Side-chain replacements in a nanobody directed at an Enterococcus villorum DUF1048 domain-containing protein

Target sequence: MMFRKMIEEKKDWHAYMNRVKKLPEDYQMVYKECRKYFFKVLSVETFQMAECLQEILDLFEEGSTNGKAVLDITGKDIAAFCDGLIESQKY

Starting nanobody (VHH) sequence: QVQLVESGGGLVQAGGSLRLSCAASGFTLSSGSSHWYRQAPGKEREWVAAILRAGSITHYADSVKGRFTISRDNAKNTVYLQMNSLKPEDTAVYYCNVRLYIRPFYREEYWGQGTQVTVSS

Backbone model:
Amino acid sequence: MMFRKMIEEKKDWHAYMNRVKKLPEDYQMVYKECRKYFFKVLSVETFQMAECLQEILDLFEEGSTNGKAVLDITGKDIAAFCDGLIESQKY
Amino acid sequence: QVQLVESGGGLVQAGGSLRLSCAASGFTLSSGSSHWYRQAPGKEREWVAAILRAGSITHYADSVKGRFTISRDNAKNTVYLQMNSLKPEDTAVYYCNVRLYIRPFYREEYWGQGTQVTVSS
């Protein structure tokens, strides 16, 4: 059971990273900046960080497919964009 | 059991308005990001709008920006698409889509059955 769960998680991780790698370069650069920011501000909240990054990936895929520049999605203040995503976690 | 049920579609004259609803059951909408897609006959499905978990973050396809508004009512567990200044090219089946982030690195995605919007000239 634990071994099979580890195999499924490894498959999920690989598929997820392939999605990130398929993004245009400007999107990948901003994705990495978001990851660095979340690591700094959410360092012990690994599940919350994963949720925020997954939501960003979904949004970035739609934005890039629609021909939007990445900063049209996030604005120029990437930290403020990330803070907005974190706010969805607050109750 | 997760369900998404769209409603509010119909026939409307060009320049008119409609509000689509997507009622969710089996999960809390605010725990996922919600999207509207549409598909016209003979065309590929296209993304229309998104509202993120934060609710304050929304994005639109250029073709609908300024005319359509996505919103969410967490108390009713429902996402809306207010469609104003409708054009014949907005004619399509509109689909509600929700992405949940319960499982790390896995795209958990749900679709409604769609609601027909027909805009006559």

The site is largely helical and rich in acidic residues. It centers on the target stretch carrying F47, E51, Q54, E55, D58 and E62, flanked by D12, W13 and Y16 on one side and by K68, I73, G84 and S88 on the other. Numbering is sequential along each chain and follows no antibody scheme. All structures and binding effects are computed, and none has been checked by experiment.

Each variant is built on and compared with the reference, the best design up to that point. Replaced residues always belong to the binder, and the residues they contact belong to the target.

R99->K alters a CDR3 arginine that lies against target D58 and forms a salt bridge with E62. The variant is thought to leave the binder better able to bind the target, and it becomes the reference. The lysine keeps the positive charge and the D58 contact but gives up the salt bridge, so the contacts do not explain the gain.

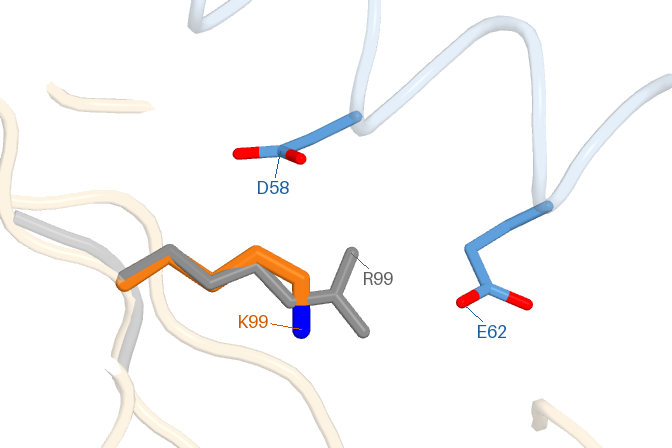
R99->K beside D58 and E62, with the old side chain in gray, the new one in orange and the target residues in blue. Throughout, dashed lines are the polar contacts of just the one model drawn; the text follows the consensus of the predictions, so the two can differ.

Y101->D replaces a CDR3 tyrosine that rests on target E51, Q54, E55 and D58 and hydrogen bonds to D58. Upon this replacement, the complex is predicted to form far less readily. The aspartate reaches only E51, which shares its charge, and binder F105 loses its backbone hydrogen bond to target Q54. Lost ring packing and charge repulsion probably both contribute.

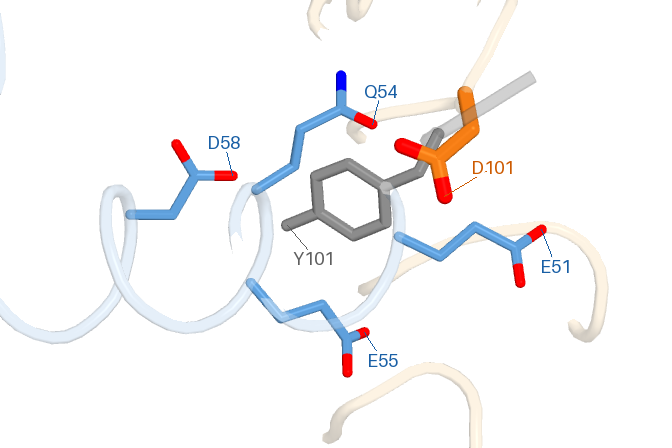
Y101->D with target E51, Q54, E55 and D58.

A54->N changes a CDR2 alanine that touches target S88. Compared with the reference, it is predicted to enhance affinity, and it is carried forward alongside K99. The asparagine still meets S88 and adds a hydrogen bond to the backbone of G84. Its amide appears to supply a polar anchor that a methyl group cannot.

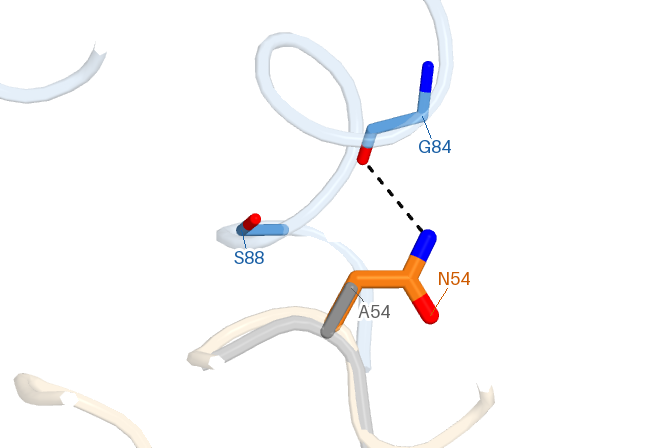
A54->N with target G84 and S88.

Y101->N puts a neutral amide in place of the ring that spans target E51, Q54, E55 and D58. With it applied, binding is presumably reduced. The asparagine contacts F47, E51 and Q54 but not E55 or D58, and binder F105 and Y106 both lose their backbone hydrogen bonds to target Q54. The position thus seems to need the reach of the tyrosine, even when no negative charge is introduced.

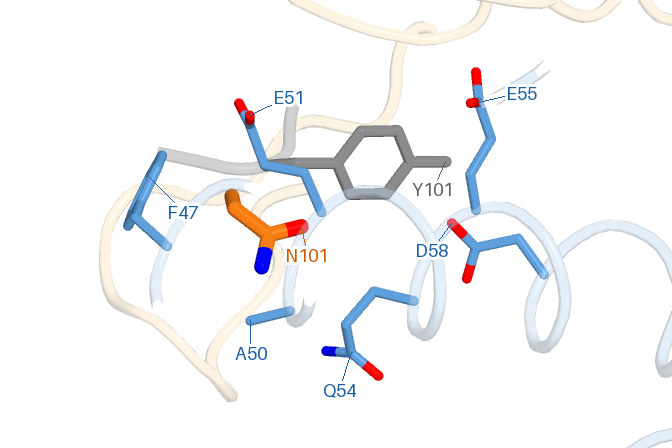
Y101->N with target F47, A50, E51, Q54, E55 and D58.

G55->P + I102->D combines a change at a CDR2 glycine that has no stable target contact with one at a CDR3 isoleucine that only grazes F47. Placed in the reference, the pair favorably shifts predicted binding, and both replacements join K99 and N54 in the new reference. Neither residue gains a contact. Proline may stiffen CDR2, and aspartate may suit a mostly exposed position, but these are conjectures and neither change can be credited alone.

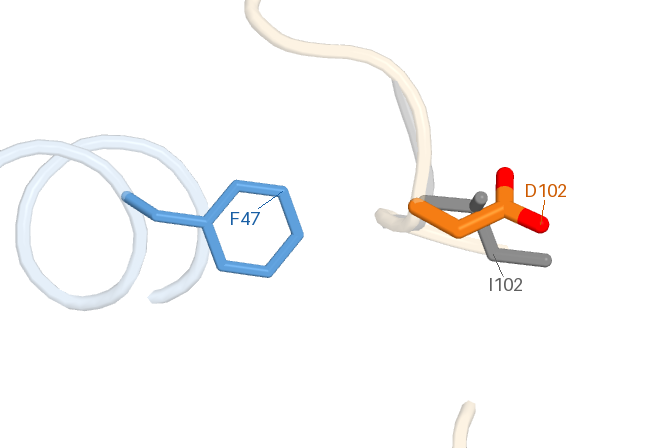
I102->D with target F47.

R103->H exchanges a CDR3 arginine that forms a salt bridge with target D12. This likely makes the nanobody a looser binder than the reference. The histidine touches D12 and makes a backbone hydrogen bond to Q54, but the salt bridge is gone, and binder F105 loses its hold on target A50 and Q54. A shorter, mostly neutral side chain is probably a poor substitute for a cation beside D12.

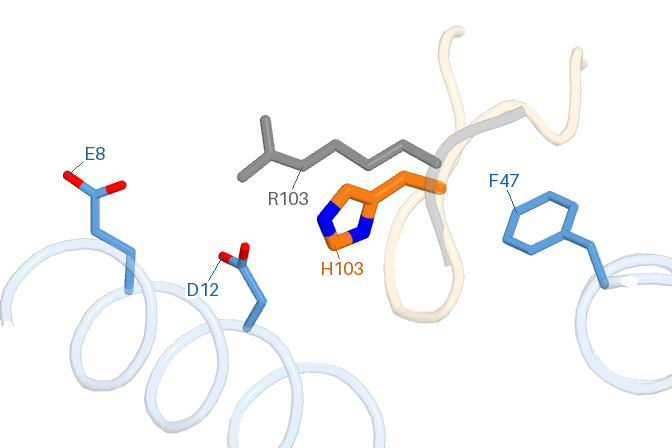
R103->H with target E8, D12 and F47.

S33->E + F105->Y alters a CDR1 serine lying against target E55 and a CDR3 phenylalanine that rests on W13, Y16 and A50, with its backbone hydrogen bonded to Q54. The variant is thought to leave the binder far less able to bind the target. The model gives no reliable placement, so new contacts cannot be assigned. A glutamate beside E55 could be repelled, although the added tyrosine hydroxyl may also play a part.

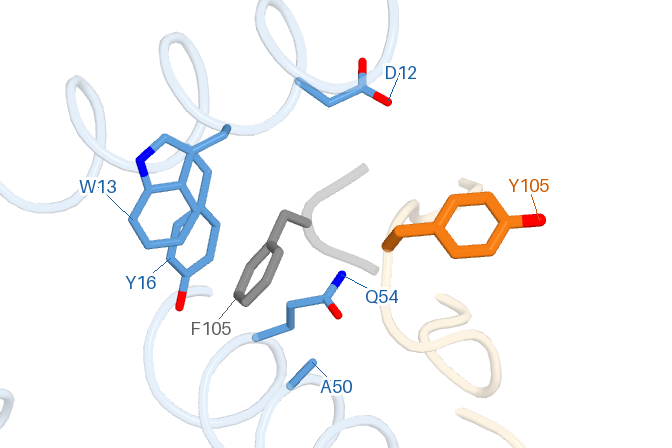
F105->Y, overlaid on the reference pose, with target D12, W13, Y16, A50 and Q54.

Y101->R + R103->L replaces both the tyrosine on the central acidic stretch and the arginine paired with target D12. Upon these replacements, the complex is expected to form much less readily. The binding geometry is too uncertain to interpret. Leucine cannot form a salt bridge and arginine lacks the aromatic ring, so the simultaneous loss of both features is a plausible cause.

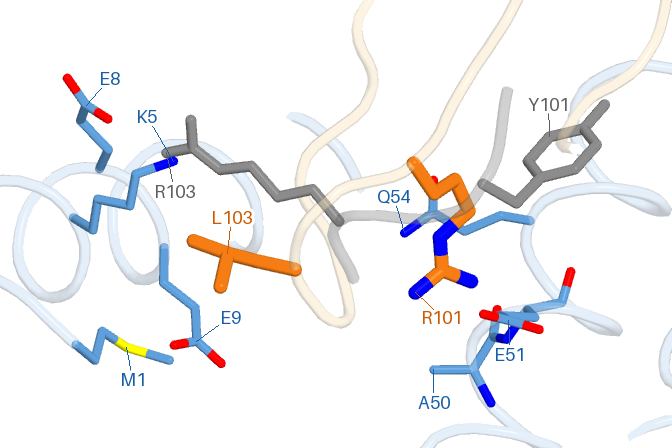
Y101->R + R103->L with target M1, K5, E8, E9, A50, E51 and Q54.

L52->Y + Y101->F enlarges a CDR2 leucine that touches target E55 and removes the hydroxyl from the tyrosine hydrogen bonded to D58. Compared with the reference, the pair is predicted to reduce affinity sharply. No dependable pose emerges. Crowding near E55 or loss of the D58 bond could be responsible, and the variant does not show whether phenylalanine alone would serve at position 101.

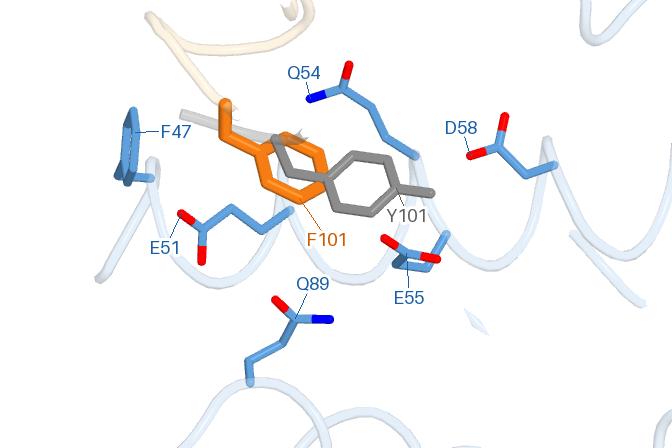
Y101->F with target F47, E51, Q54, E55, D58 and Q89.

R53->Y + N54->W changes adjacent CDR2 residues. In the reference, R53 forms salt bridges with target E51 and E55, makes a backbone hydrogen bond to E55 and touches S88, while N54 hydrogen bonds to the G84 backbone and, through its own backbone, to S88. With the pair applied, binding is presumably greatly reduced. The model cannot place the binder with confidence. Large rings here remove a complementary charge and may also be hard to accommodate.

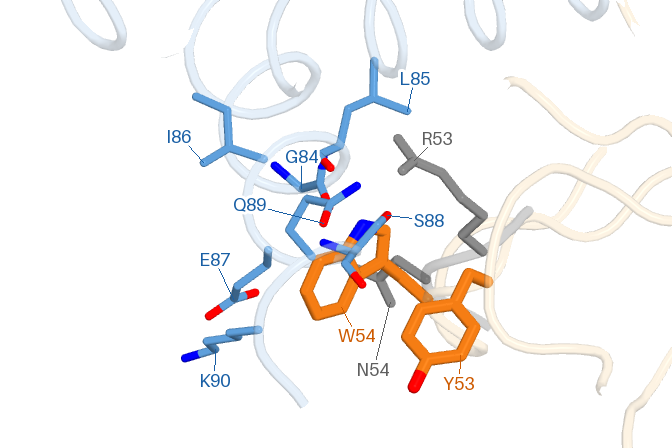
R53->Y + N54->W, overlaid on the reference pose, with the target segment from G84 to K90.

N54->R + Y101->R substitutes arginines for the asparagine at target G84 and S88 and the tyrosine at E51, Q54, E55 and D58. Placed in the reference, the pair shifts predicted binding very unfavorably. The resulting pose is again unreliable. Extra positive charge might seem suited to an acidic site, but it apparently cannot make up for the shapes and hydrogen bonds of the residues it replaces.

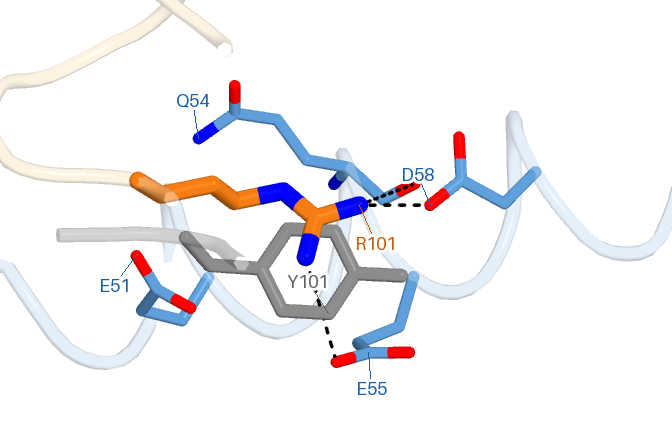
Y101->R with target E51, Q54, E55 and D58.

R53->H + Y101->H replaces the arginine paired with target E51 and E55 and the tyrosine that lies across those same glutamates. This likely makes the nanobody a much looser binder. H53 hydrogen bonds to E55 and the L85 backbone but forms no salt bridges. H101 hydrogen bonds to Q54 and D58 but no longer covers E51 or E55. The new bonds seem not to compensate for the lost charge pairing and packing, though the effects of the two changes cannot be separated.

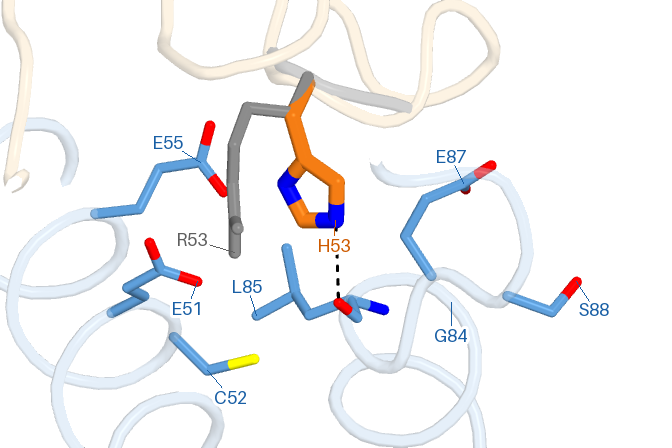
R53->H with target E51, C52, E55, G84, L85, E87 and S88.

Y101->Q introduces a longer amide in place of the tyrosine bonded to target D58. The variant is thought to leave the binder far less able to bind the target. The glutamine lies against F47, A50 and E51 and hydrogen bonds to the E51 backbone, leaving Q54, E55 and D58. As with aspartate and asparagine here, binder F105 loses its backbone bond to target Q54, which suggests that the tyrosine also helps position the neighboring part of CDR3.

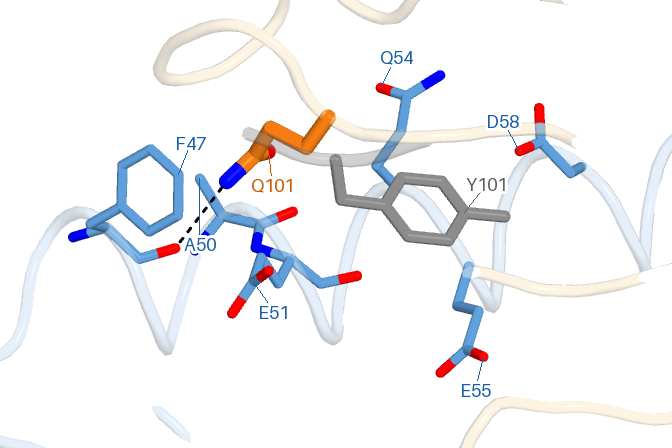
Y101->Q with target F47, A50, E51, Q54, E55 and D58.

N54->S shortens the polar side chain that meets target G84 and S88. Upon this replacement, the complex is predicted to form less readily. The serine only brushes those residues and keeps neither hydrogen bond. Polarity alone appears insufficient, probably because the hydroxyl falls short of the G84 backbone.

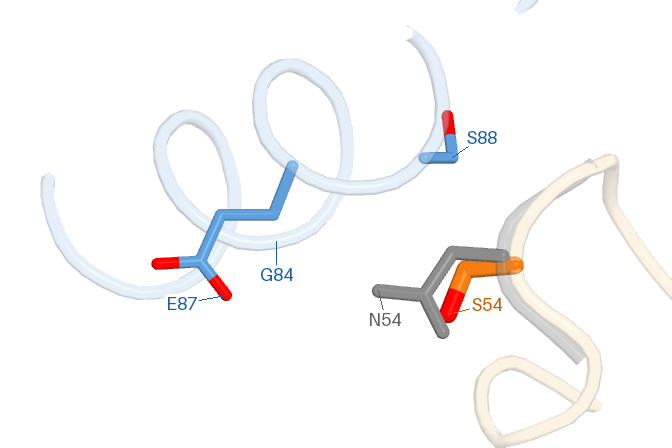
N54->S with target G84, E87 and S88.

R53->I puts a branched hydrocarbon in place of the arginine that pairs with target E51 and E55. Compared with the reference, it is predicted to reduce affinity. The isoleucine preserves packing against E51, E55 and S88 and the backbone hydrogen bond to E55. Only the salt bridges disappear, which points to positive charge as an important contribution of this position.

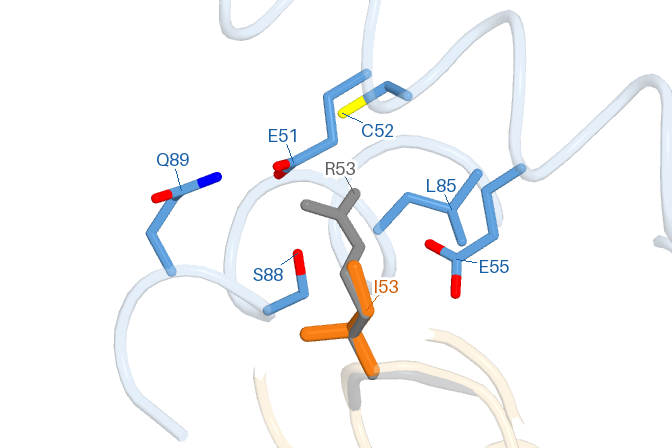
R53->I with target E51, C52, E55, L85, S88 and Q89.

N54->A restores the starting residue in place of the asparagine bonded to target G84 and S88. With it applied, binding is presumably reduced. The alanine makes only marginal contact with either residue and forms no hydrogen bond. This mirrors the earlier gain from A54->N and suggests that the amide remains useful with binder P55 and D102 present.

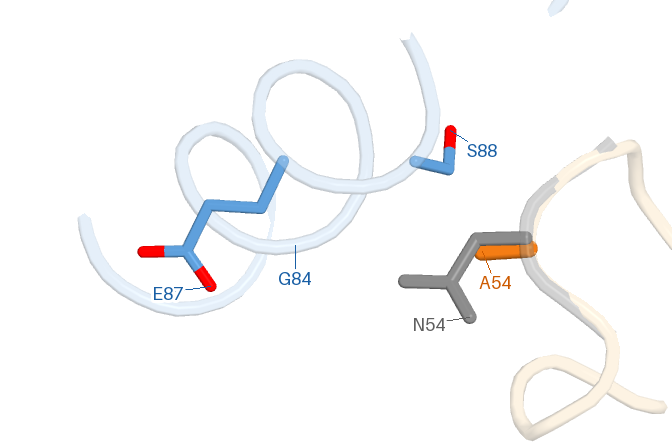
N54->A with target G84, E87 and S88.

N54->P places a backbone-constraining ring at the same contact with target G84 and S88. In the reference, it shifts predicted binding very unfavorably. A backbone hydrogen bond to S88 survives, but the G84 bond is lost, and binder H59 no longer bonds to the backbone of target I73. Consecutive prolines at binder positions 54 and 55 may distort CDR2, which would explain a larger penalty than with serine or alanine.

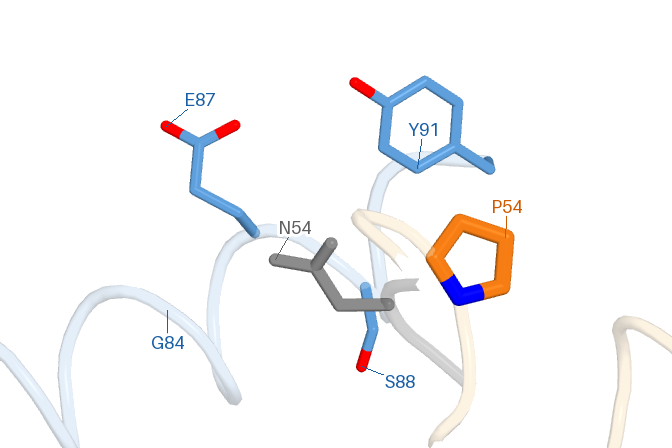
N54->P with target G84, E87, S88 and Y91.

S33->N + Y106->L changes the serine beside target E55 and a CDR3 tyrosine that rests on D12 and makes a backbone hydrogen bond to Q54. The pair likely makes the nanobody a much looser binder. N33 gains a hydrogen bond to E55, while L106 keeps the D12 contact but loses the Q54 bond. Binder R103 also loses its salt bridge to target D12, and binder D62 its backbone bond to target N66. A disturbed CDR3 is a reasonable explanation, but neither replacement is tested alone.

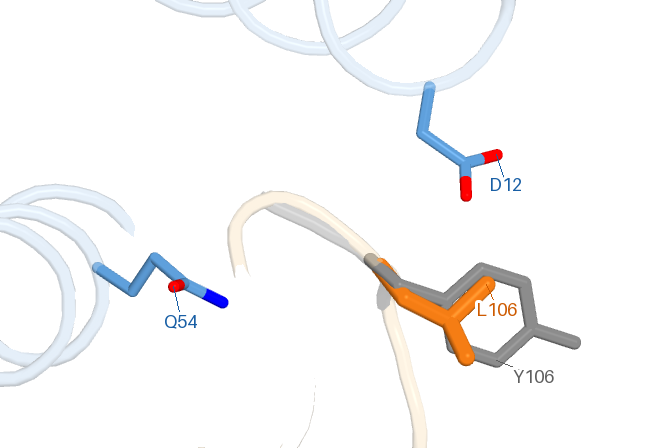
Y106->L with target D12 and Q54.

Y101->R + F105->Y alters the aromatic residues that cover the central acidic stretch and the target patch of W13, Y16 and A50. The variant is thought to leave the binder far less able to bind the target. Yet R101 lies along E51, Q54 and E55 and forms a salt bridge with D58, and Y105 keeps the contacts of the phenylalanine. Beyond these positions, only the contact of binder S33 with target E55 is lost. The contacts do not account for a penalty this large.

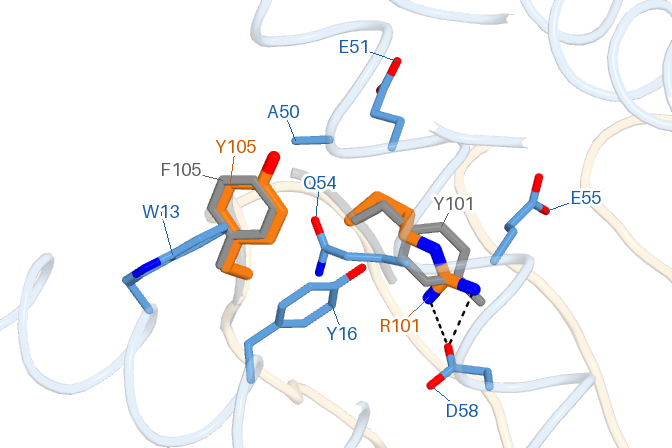
Y101->R + F105->Y with target W13, Y16, A50, E51, Q54, E55 and D58.

The best design overall carries A54->N + G55->P + R99->K + I102->D. It is predicted to bind far better than the starting nanobody, and its interface is modeled with confidence.

Final sequence: QVQLVESGGGLVQAGGSLRLSCAASGFTLSSGSSHWYRQAPGKEREWVAAILRNPSITHYADSVKGRFTISRDNAKNTVYLQMNSLKPEDTAVYYCNVKLYDRPFYREEYWGQGTQVTVSS

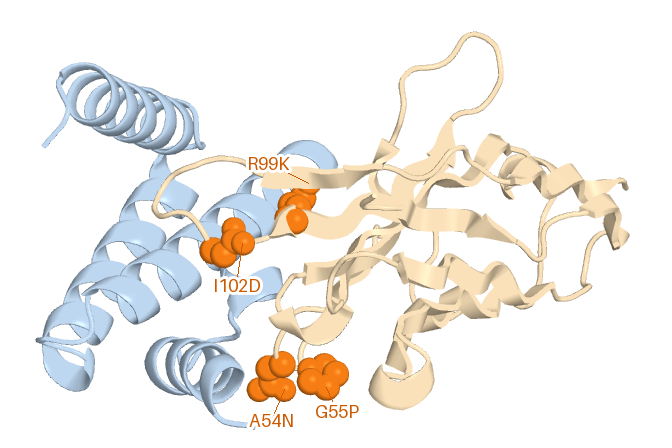
The final complex, with the target in pale blue, the binder in pale orange and the side chains that differ from the start as orange spheres.

Against this target, the predictions favor a tyrosine at binder position 101, lying across target E51, Q54 and E55 and hydrogen bonding to D58. Every variant that replaces it fares worse. They also favor arginine at 53 for target E51 and E55, arginine at 103 for D12, and asparagine at 54 for the G84 backbone and S88. Lysine is preferred to arginine at 99, and P55 with D102 is favored as a pair, for reasons the contacts leave open.

Binder F105 and Y106 cover the target helix carrying D12, W13 and Y16 and hold Q54 through their backbones. These residues, like the small S33 and the aliphatic L52, are best retained, though the evidence comes only from paired replacements. Binder Y37, W47, H59, Y60 and D62 engage the target from L59 to I73, and binder R107 pairs with target E61, but none of these is varied. The predictions disfavor acidic or amide side chains at 101, loss of the positive charge at 53 or 103, and small residues or proline at 54. Although the site is acidic, no variant that introduces a new arginine improves predicted binding.